This one is a nanobody (VHH) against the ABC transporter substrate-binding protein of Corynebacterium belfantii; the target sequence may be just one domain of the protein.

Target sequence: MRDDLKTRGEKVPAEQRPSAYVGGFLSKGHTGSRGTHGAYPPLAAIGANNVAAPAGNKAVTVDIEDLVNWNPDVVFLTASNMNMIRDDVAARPQLYDEVAAFHNGKLYSQLPYNFYGANSEIAIADAYYAGTVLAPEAFSDIDPVKKFDEITELFLGKKLYADFEAAGLTFGKVEL

Starting nanobody: EVQLVESGGGLVQAGGSLRLSCVASGISLKNSLLAWYRQPPGNERDWVATIIVKHLFYADSVKGRFTVSRDNAKNTLYLQMNSLEPEDTATYYCWDAKNNIWGQGTLVTVSS

Co-folded model of the target and the binder:
């Protein structure tokens, strides 16, 4: 699956790849969407242009000015932190409106993948979903829900998307 | 306000049992993705067990000894710990994935 993700990501020339950012990592309390990861594995797996790469290979909180200056085309937000993300955005509406992805509603979810030990299967599913957003032609045959169930059935013995959905954790466009 | 409050920790002799509780307020635990973690003294927080609605997952170190369950009527997550060993000594935390909320923890000390 990692080789498939890499091959699909390489179908988009580097100069044509949209810029991307992932938000909603918490390192300290109420960071909201300013918690990011410059080496976020789902984006790395598809060769995406992660604007937070200068922030390093650990989850960190960045200044809102960095996010405004990076101005990513697409923003991914962790589904496990939506209340804090909404609160952060609501507290700084003018600054977030300067970020094109927030202004234009190019906000999409990512599912948590470090909640039952270190496991890469949910991160692989996150990468496939991110690919459908960032490179729709290269991922045109991918249904993210079916792919998630295929992955979880293969590695965990059970199709788990319905259970994630019941817990309020879904792939999709985020409305703030 | 969403809160998780752990209880049931204490001192127990090796081979003994404890049952930990995690009571939720401000959210329903029905259809939730919930986990137990533990932090041994001076160490990093380690994953113990997860319940995803009806599916249960356990760390290898606790399989066969620990059982997770949920009582929806009491809005409470449980961790039944049997055959306790000194290596199980830790502060135990519950976690709700959707809200990314941790409890304050309950200390378990297993004496030899």

Every structure and outcome below is computed: the changes in binding are predictions, and nobody has measured them. Residues are numbered sequentially along each chain as shown, not by an antibody scheme.

### Candidate 1: positions 31 and 97

The replacements were N to R at position 31 in CDR1 and A to P at position 97 in CDR3. In the starting design, the binder's N31 rested against A166 on a target helix, while A97 made only slight contact with the target's S80 and L169.

Applied to the starting design, the pair was predicted to disfavor binding strongly, so neither replacement was kept. The model did not place the variant reliably, so its new contacts are unknown. One possible reason is that proline stiffens the CDR3 backbone, but the long, charged R31 could equally be responsible.

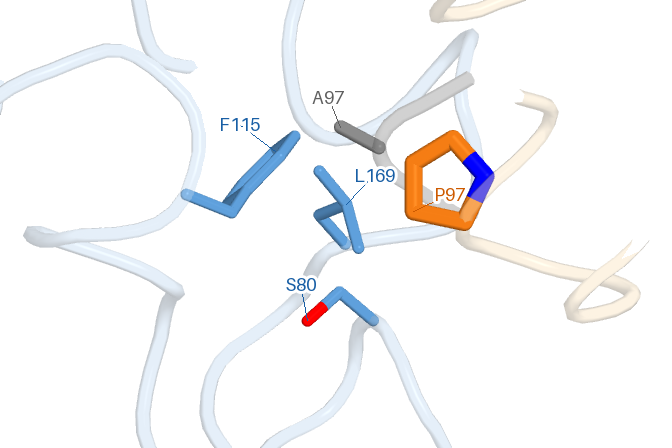
A to P at position 97, with the old side chain in gray, the new one in orange and the target's S80, F115 and L169 in blue. Here and below, any dashes link polar atoms that lie close in one sampled model; the text follows the consensus of the predictions, so the two can differ.

### Candidate 2: positions 50 and 57

Both replacements fell in CDR2: T to S at position 50 and F to I at position 57. The side chain of T50 hydrogen-bonded to the backbone of the target's F115 and packed against Y116. F57 sat at the edge, just reaching L160.

Within the binding region of the nanobody, this pair was predicted to disfavor binding to the target, again by a large margin. The starting design remained the best design so far. There was no dependable pose to read new contacts from. Serine keeps threonine's hydroxyl and F57 had little contact to lose, so the known contacts don't explain so large a drop.

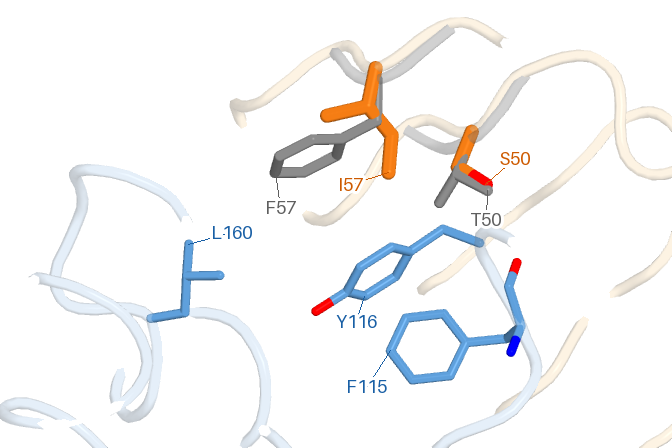
F to I at position 57 and T to S at position 50, laid onto the earlier design's pose, with the target's F115, Y116 and L160.

### Candidate 3: positions 33 and 53

Here L became Y at position 33 in CDR1, and V became Y at position 53 in CDR2. L33 was buried among the target's F115, F164, A167 and L169, a greasy pocket. V53 lay against D163, an acidic residue on a target helix.

Assessed together, the two tyrosines gave a binder predicted to fall far short of the best design so far, and both were dropped. The variant's own contacts could not be modelled with confidence. Tyrosine is bulkier than either original residue and carries a polar hydroxyl, which may suit the pocket around position 33 poorly. The two effects can't be separated.

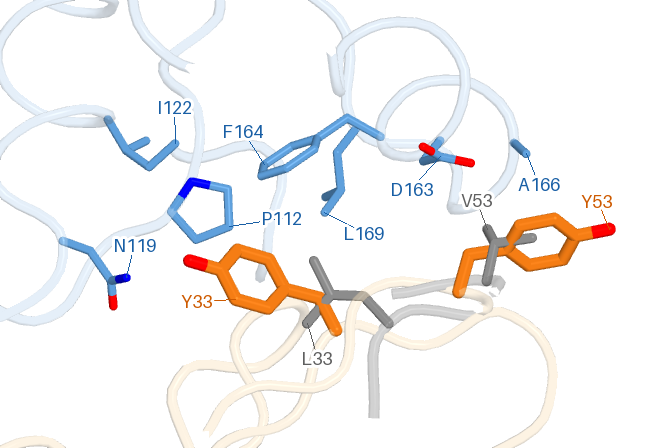
L to Y at position 33 and V to Y at position 53, with the target's D163, F164, A166 and L169 among the residues drawn.

### Candidate 4: positions 31 and 98

This candidate carried N to G at position 31 and K to R at position 98 in CDR3. N31 still rested on the target's A166, and K98 lay against G168, in a loop just past the helix.

For this variant, predicted affinity decreased relative to the best design so far, a plain loss rather than a large one. The starting design stood. The new contacts are uncertain. Arginine keeps lysine's positive charge, so lost charge can't be the reason; glycine has no side chain to rest on A166, which may be part of it.

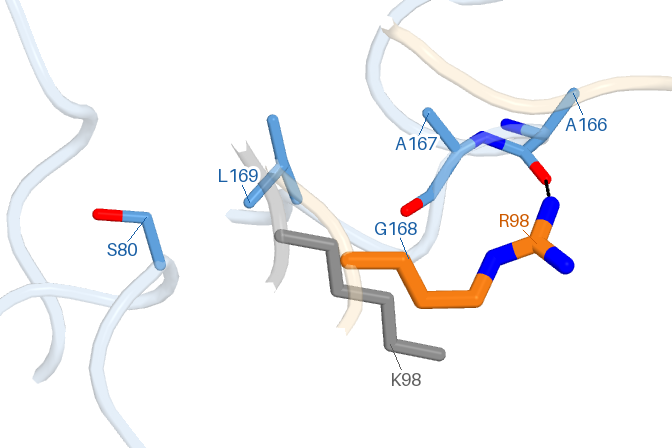
K to R at position 98, with the target's S80, A166, A167, G168 and L169.

### Candidate 5: positions 57 and 98

The replacements were F to W at position 57 and K to S at position 98. As before, F57 only grazed the target's L160, and K98 packed against G168.

Applied to the best design so far, the pair was predicted to disfavor binding, by a plain margin, and was not carried forward. No trustworthy pose came with it. Serine is much shorter than lysine, so the contact with G168 was probably weakened, though the larger tryptophan at position 57 may also have contributed.

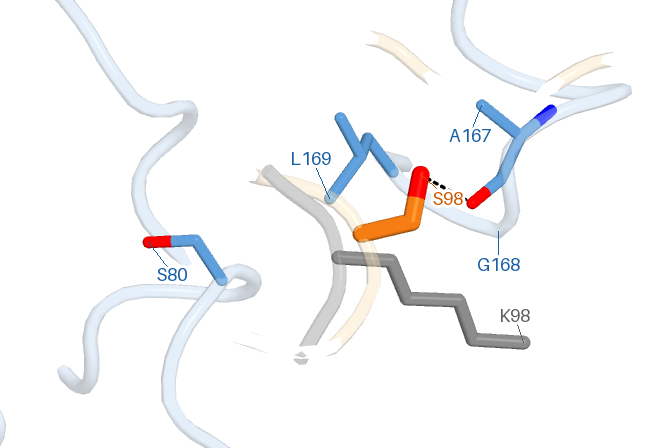
K to S at position 98, with the target's S80, A167, G168 and L169.

### Candidate 6: positions 32 and 35

Two CDR1 residues changed: S to E at position 32 and A to V at position 35. Both originals were marginal, S32 touching the target's A167 lightly and A35 doing the same with F115.

Within the binding region of the nanobody, the pair was predicted to have a roughly neutral influence on binding to the target. It was not adopted. E32 and V35 kept the same light contacts, while T50 and I52 nearby lost their packing on Y116. Side chains that touch the target so little probably have little leverage, which would fit the small change.

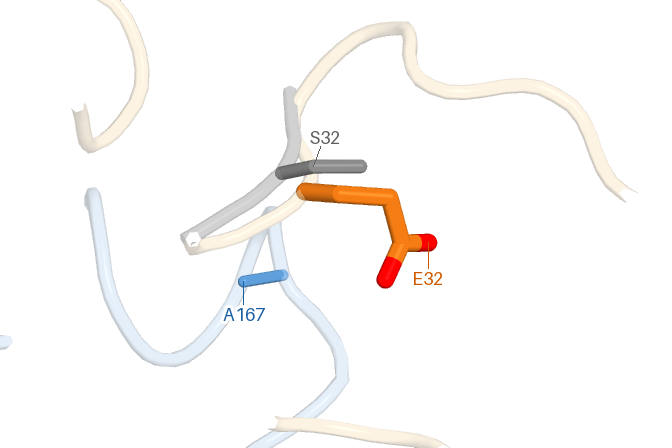
S to E at position 32, with the target's A167.

### Candidate 7: positions 32 and 52

Next came S to G at position 32 and I to L at position 52 in CDR2. S32 made its light contact with the target's A167, and I52 packed on F115, Y116 and F164.

Assessed together, these replacements gave a binder predicted to outperform the starting design by a plain margin. Both were carried forward, making this the best design so far. G32 still brushed A167. L52 shifted its packing to L160, D163 and F164, and the binder's W47 gained both packing and a side-chain hydrogen bond to the backbone of F115. Leucine's differently branched side chain may reach L160 better, but the glycine came along with it, so the gain belongs to the pair.

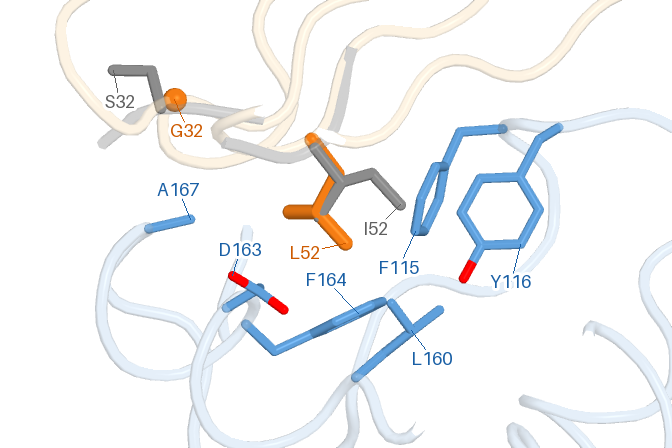
I to L at position 52 and S to G at position 32, with the target's F115, Y116, L160, D163, F164 and A167.

### Candidate 8: positions 31 and 33

Built on the new best, this one had N to S at position 31 and L to I at position 33. N31 rested on the target's A166, and L33 packed on F115, F164 and L169.

For this variant, predicted affinity decreased greatly relative to the best design so far, and neither replacement was kept. The contacts that replaced the old ones could not be resolved. Isoleucine is as greasy as leucine, so shape may matter at position 33 as well as polarity. Serine is also smaller than asparagine, and its share is unknown.

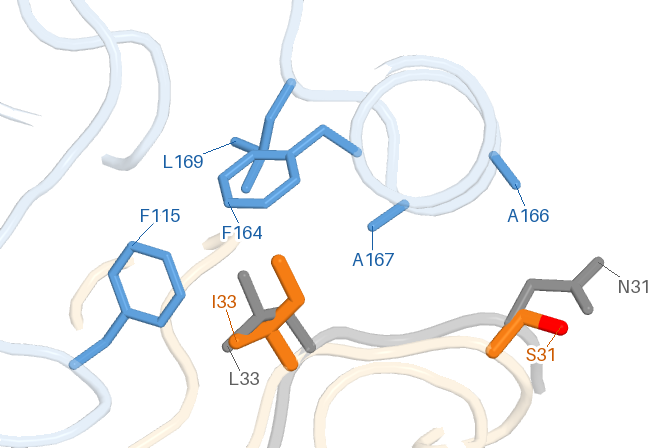
L to I at position 33 and N to S at position 31, with the target's F115, F164, A166, A167 and L169.

### Candidate 9: positions 50 and 95

The replacements were T to F at position 50 and W to Y at position 95 in CDR3. T50 made a side-chain hydrogen bond to the backbone of the target's F115 and also packed on that residue. W95 packed on F115 too.

Applied to the best design so far, the pair was predicted to disfavor binding by a large margin, and the design was left unchanged. The model gave no reliable interface for it. Phenylalanine has no hydroxyl, so it can't make threonine's side-chain hydrogen bond, a likely part of the loss. The smaller aromatic at position 95 may have added to it.

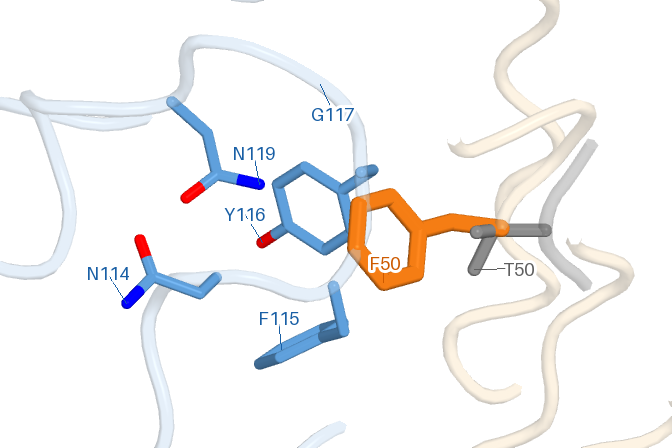
T to F at position 50, laid onto the earlier design's pose, with the target's N114, F115, Y116, G117 and N119.

### Candidate 10: positions 32 and 52

This candidate revisited two positions, with G to L at position 32 and L to I at position 52. G32 lightly touched the target's A167, and L52 packed on L160, D163 and F164.

Within the binding region of the nanobody, the pair was predicted to disfavor binding to the target, by a plain margin. G32 and L52 therefore stayed. L32 touched A167 no more than glycine had, and I52 kept D163 and F164 but lost L160, which F57 then picked up. This agrees with leucine suiting position 52 better than isoleucine, though position 32 changed both times.

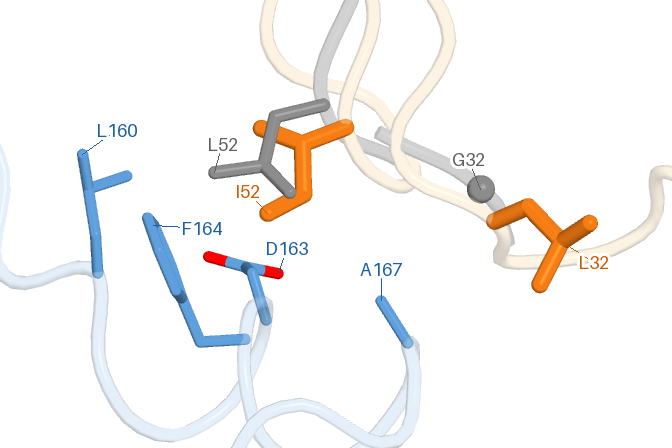
L to I at position 52 and G to L at position 32, with the target's L160, D163, F164 and A167.

### Candidate 11: positions 50 and 53

Both replacements were to isoleucine: T to I at position 50 and V to I at position 53. T50 held its hydrogen bond to the backbone of the target's F115 and packed on the same residue, while V53 lay against D163.

Assessed together, they gave a binder predicted to underperform the best design so far by a wide margin, and both were discarded. Its contacts could not be modelled dependably. Isoleucine at position 50 lacks the hydroxyl, so that hydrogen bond is lost, which probably hurts. What I53 did by itself is unclear.

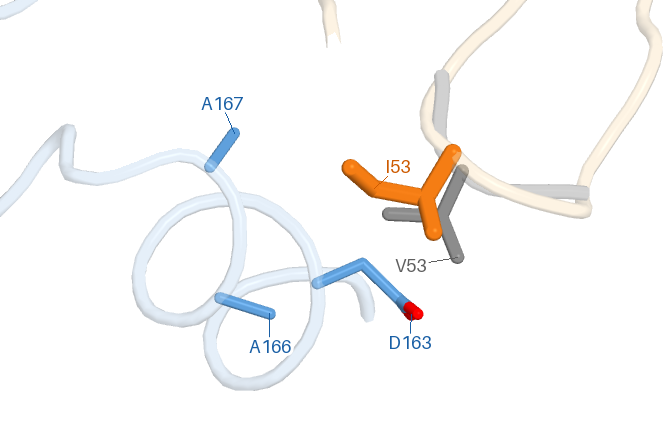
V to I at position 53, with the target's D163, A166 and A167.

### Candidate 12: positions 57 and 99

Here F became G at position 57 and N became F at position 99 in CDR3. In the best design so far, F57 packed on the target's Y116, and N99 lightly touched S80 and N83.

For this variant, predicted affinity decreased greatly relative to the best design so far, and the design was not updated. No clear picture of the new interface emerged. Phenylalanine is large and can't hydrogen-bond through its side chain, a likely mismatch beside polar S80 and N83. Losing the aromatic ring at position 57 may matter as well.

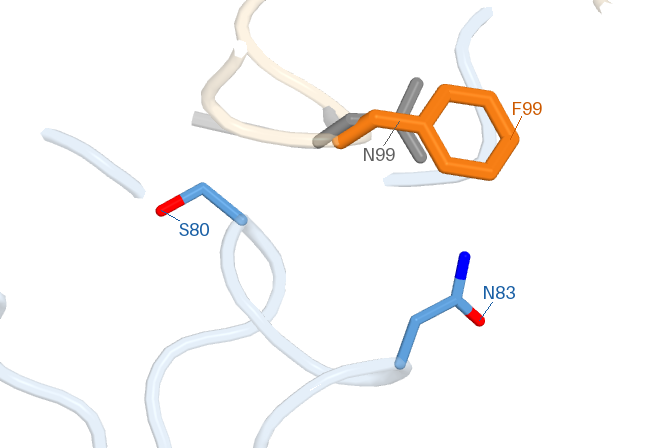
N to F at position 99, with the target's S80 and N83.

### Candidate 13: positions 50 and 100

The replacements were T to S at position 50 and N to D at position 100 in CDR3. T50 made its usual hydrogen bond and packing contact with F115, and N100 shared a backbone-to-backbone hydrogen bond with the target's S80.

Applied to the best design so far, the pair was predicted to disfavor binding, by a plain margin, and was set aside. S50 kept the hydrogen bond to the backbone of F115 but lost the packing, consistent with serine lacking threonine's methyl group. D100 packed on L26 and N81 in place of the bond to S80, so either position could account for the loss.

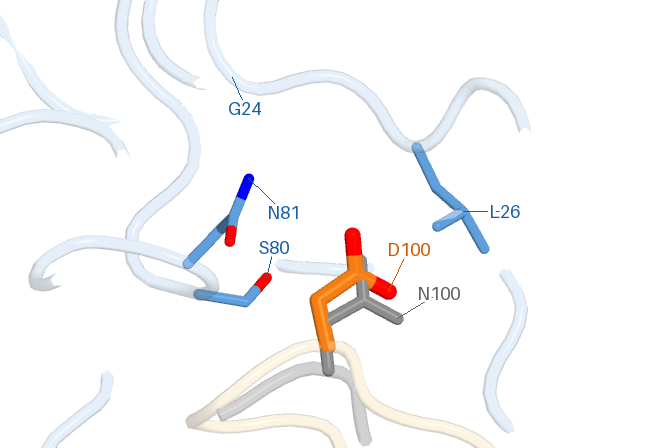
N to D at position 100, with the target's G24, L26, S80 and N81.

### Candidate 14: positions 53 and 99

This one combined V to G at position 53 with N to D at position 99. V53 packed on the target's D163, and N99 lightly touched S80 and N83.

Within the binding region of the nanobody, the pair was predicted to favor binding to the target, by a plain margin. Both replacements were carried forward, joining G32 and L52 in the best design so far. D99 now hydrogen-bonded to N83, while G53 barely met D163. W47 lost its packing on F115, and H55 its packing on D163. The new polar contact at N83 is a plausible source of the gain, but G53 may share in it.

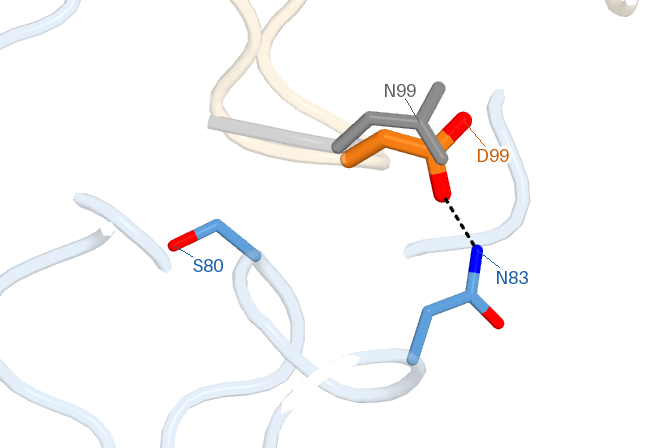
N to D at position 99, with the target's S80 and N83.

### Candidate 15: positions 34 and 55

The replacements were L to H at position 34 in CDR1 and H to N at position 55 in CDR2. L34 had no steady contact with the target. H55 packed on K158 and L160 and hydrogen-bonded to D163.

Assessed together, they gave a binder predicted to perform about like the best design so far, which was kept. N55 held the bond to D163 and added one to K158, but gave up L160. Elsewhere, Y37 gained contacts with F115, while N31 lost A166 and T50 lost its packing on F115. These gains and losses may roughly cancel.

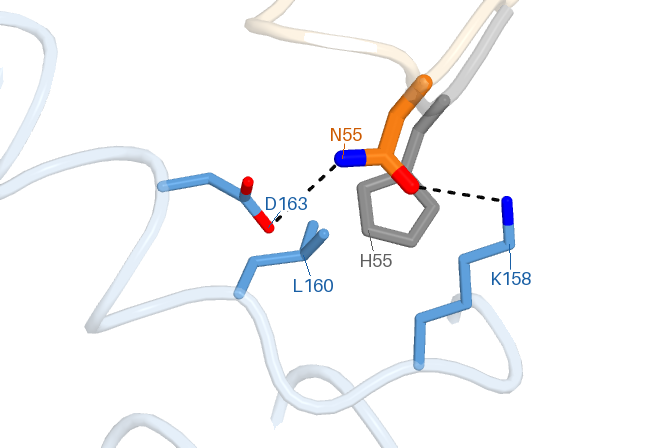
H to N at position 55, with the target's K158, L160 and D163.

### Candidate 16: positions 53 and 98

Finally, G became P at position 53 and K became Q at position 98. G53 barely met the target's D163, and K98 packed on G168.

For this variant, predicted affinity decreased greatly relative to the best design so far, and neither replacement was kept. The altered interface could not be placed with confidence. Proline is far more rigid than glycine and may force CDR2 out of shape, though the loss of lysine's charge could also contribute.

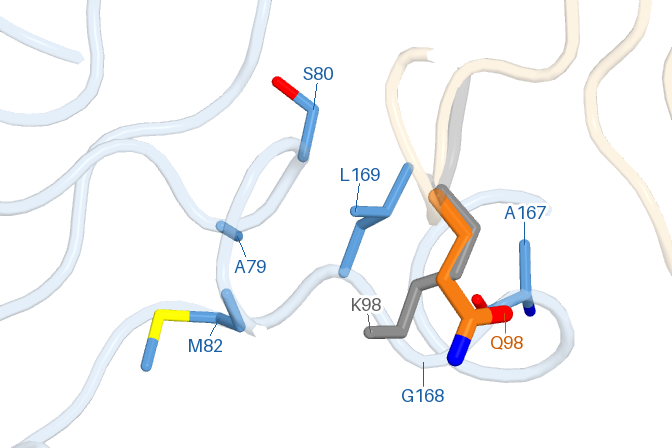
K to Q at position 98, with the target's S80, A167, G168 and L169 among the residues drawn.

### The final design

The overall best is candidate 14, which differs from the start by S to G at position 32, I to L at position 52, V to G at position 53 and N to D at position 99. It is predicted to bind far better than the starting design, though its modelled interface is only moderately confident.

Final nanobody: EVQLVESGGGLVQAGGSLRLSCVASGISLKNGLLAWYRQPPGNERDWVATILGKHLFYADSVKGRFTVSRDNAKNTLYLQMNSLEPEDTATYYCWDAKDNIWGQGTLVTVSS

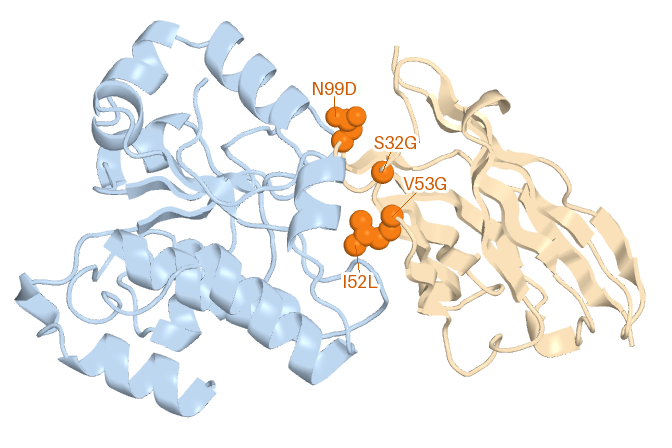
The whole final complex, with the target in pale blue, the binder in pale orange and the side chains that differ from the start as orange spheres.

### What this target wants from a binder

The predictions favor a greasy core around the target's F115, F164 and L169. Leucine at position 33 fills it, and both tyrosine and isoleucine there came with large predicted losses. W95 adds aromatic packing on F115. Leucine at position 52 looks better than isoleucine, with the caveat that position 32 always changed alongside it.

Position 50 wants a small side chain with both a hydroxyl and a methyl group. Threonine bonds to the backbone of F115 and packs on it; phenylalanine and isoleucine can't make that bond, and serine keeps it but packs less.

Around the rim, polar groups fit better. Aspartate at position 99 can hydrogen-bond to N83, where bulky phenylalanine did badly. At position 55, histidine and asparagine both reach D163 and look interchangeable. Lysine at position 98 is worth keeping, since arginine, serine and glutamine all appeared in weaker candidates, and so is asparagine at position 31, on the same kind of evidence.

At position 53, glycine was part of a gain, while tyrosine, isoleucine and proline all came with large losses, so bulk or rigidity facing D163 is best avoided. Nearly every candidate changed two positions at once, so these are preferences to test one at a time, not settled rules.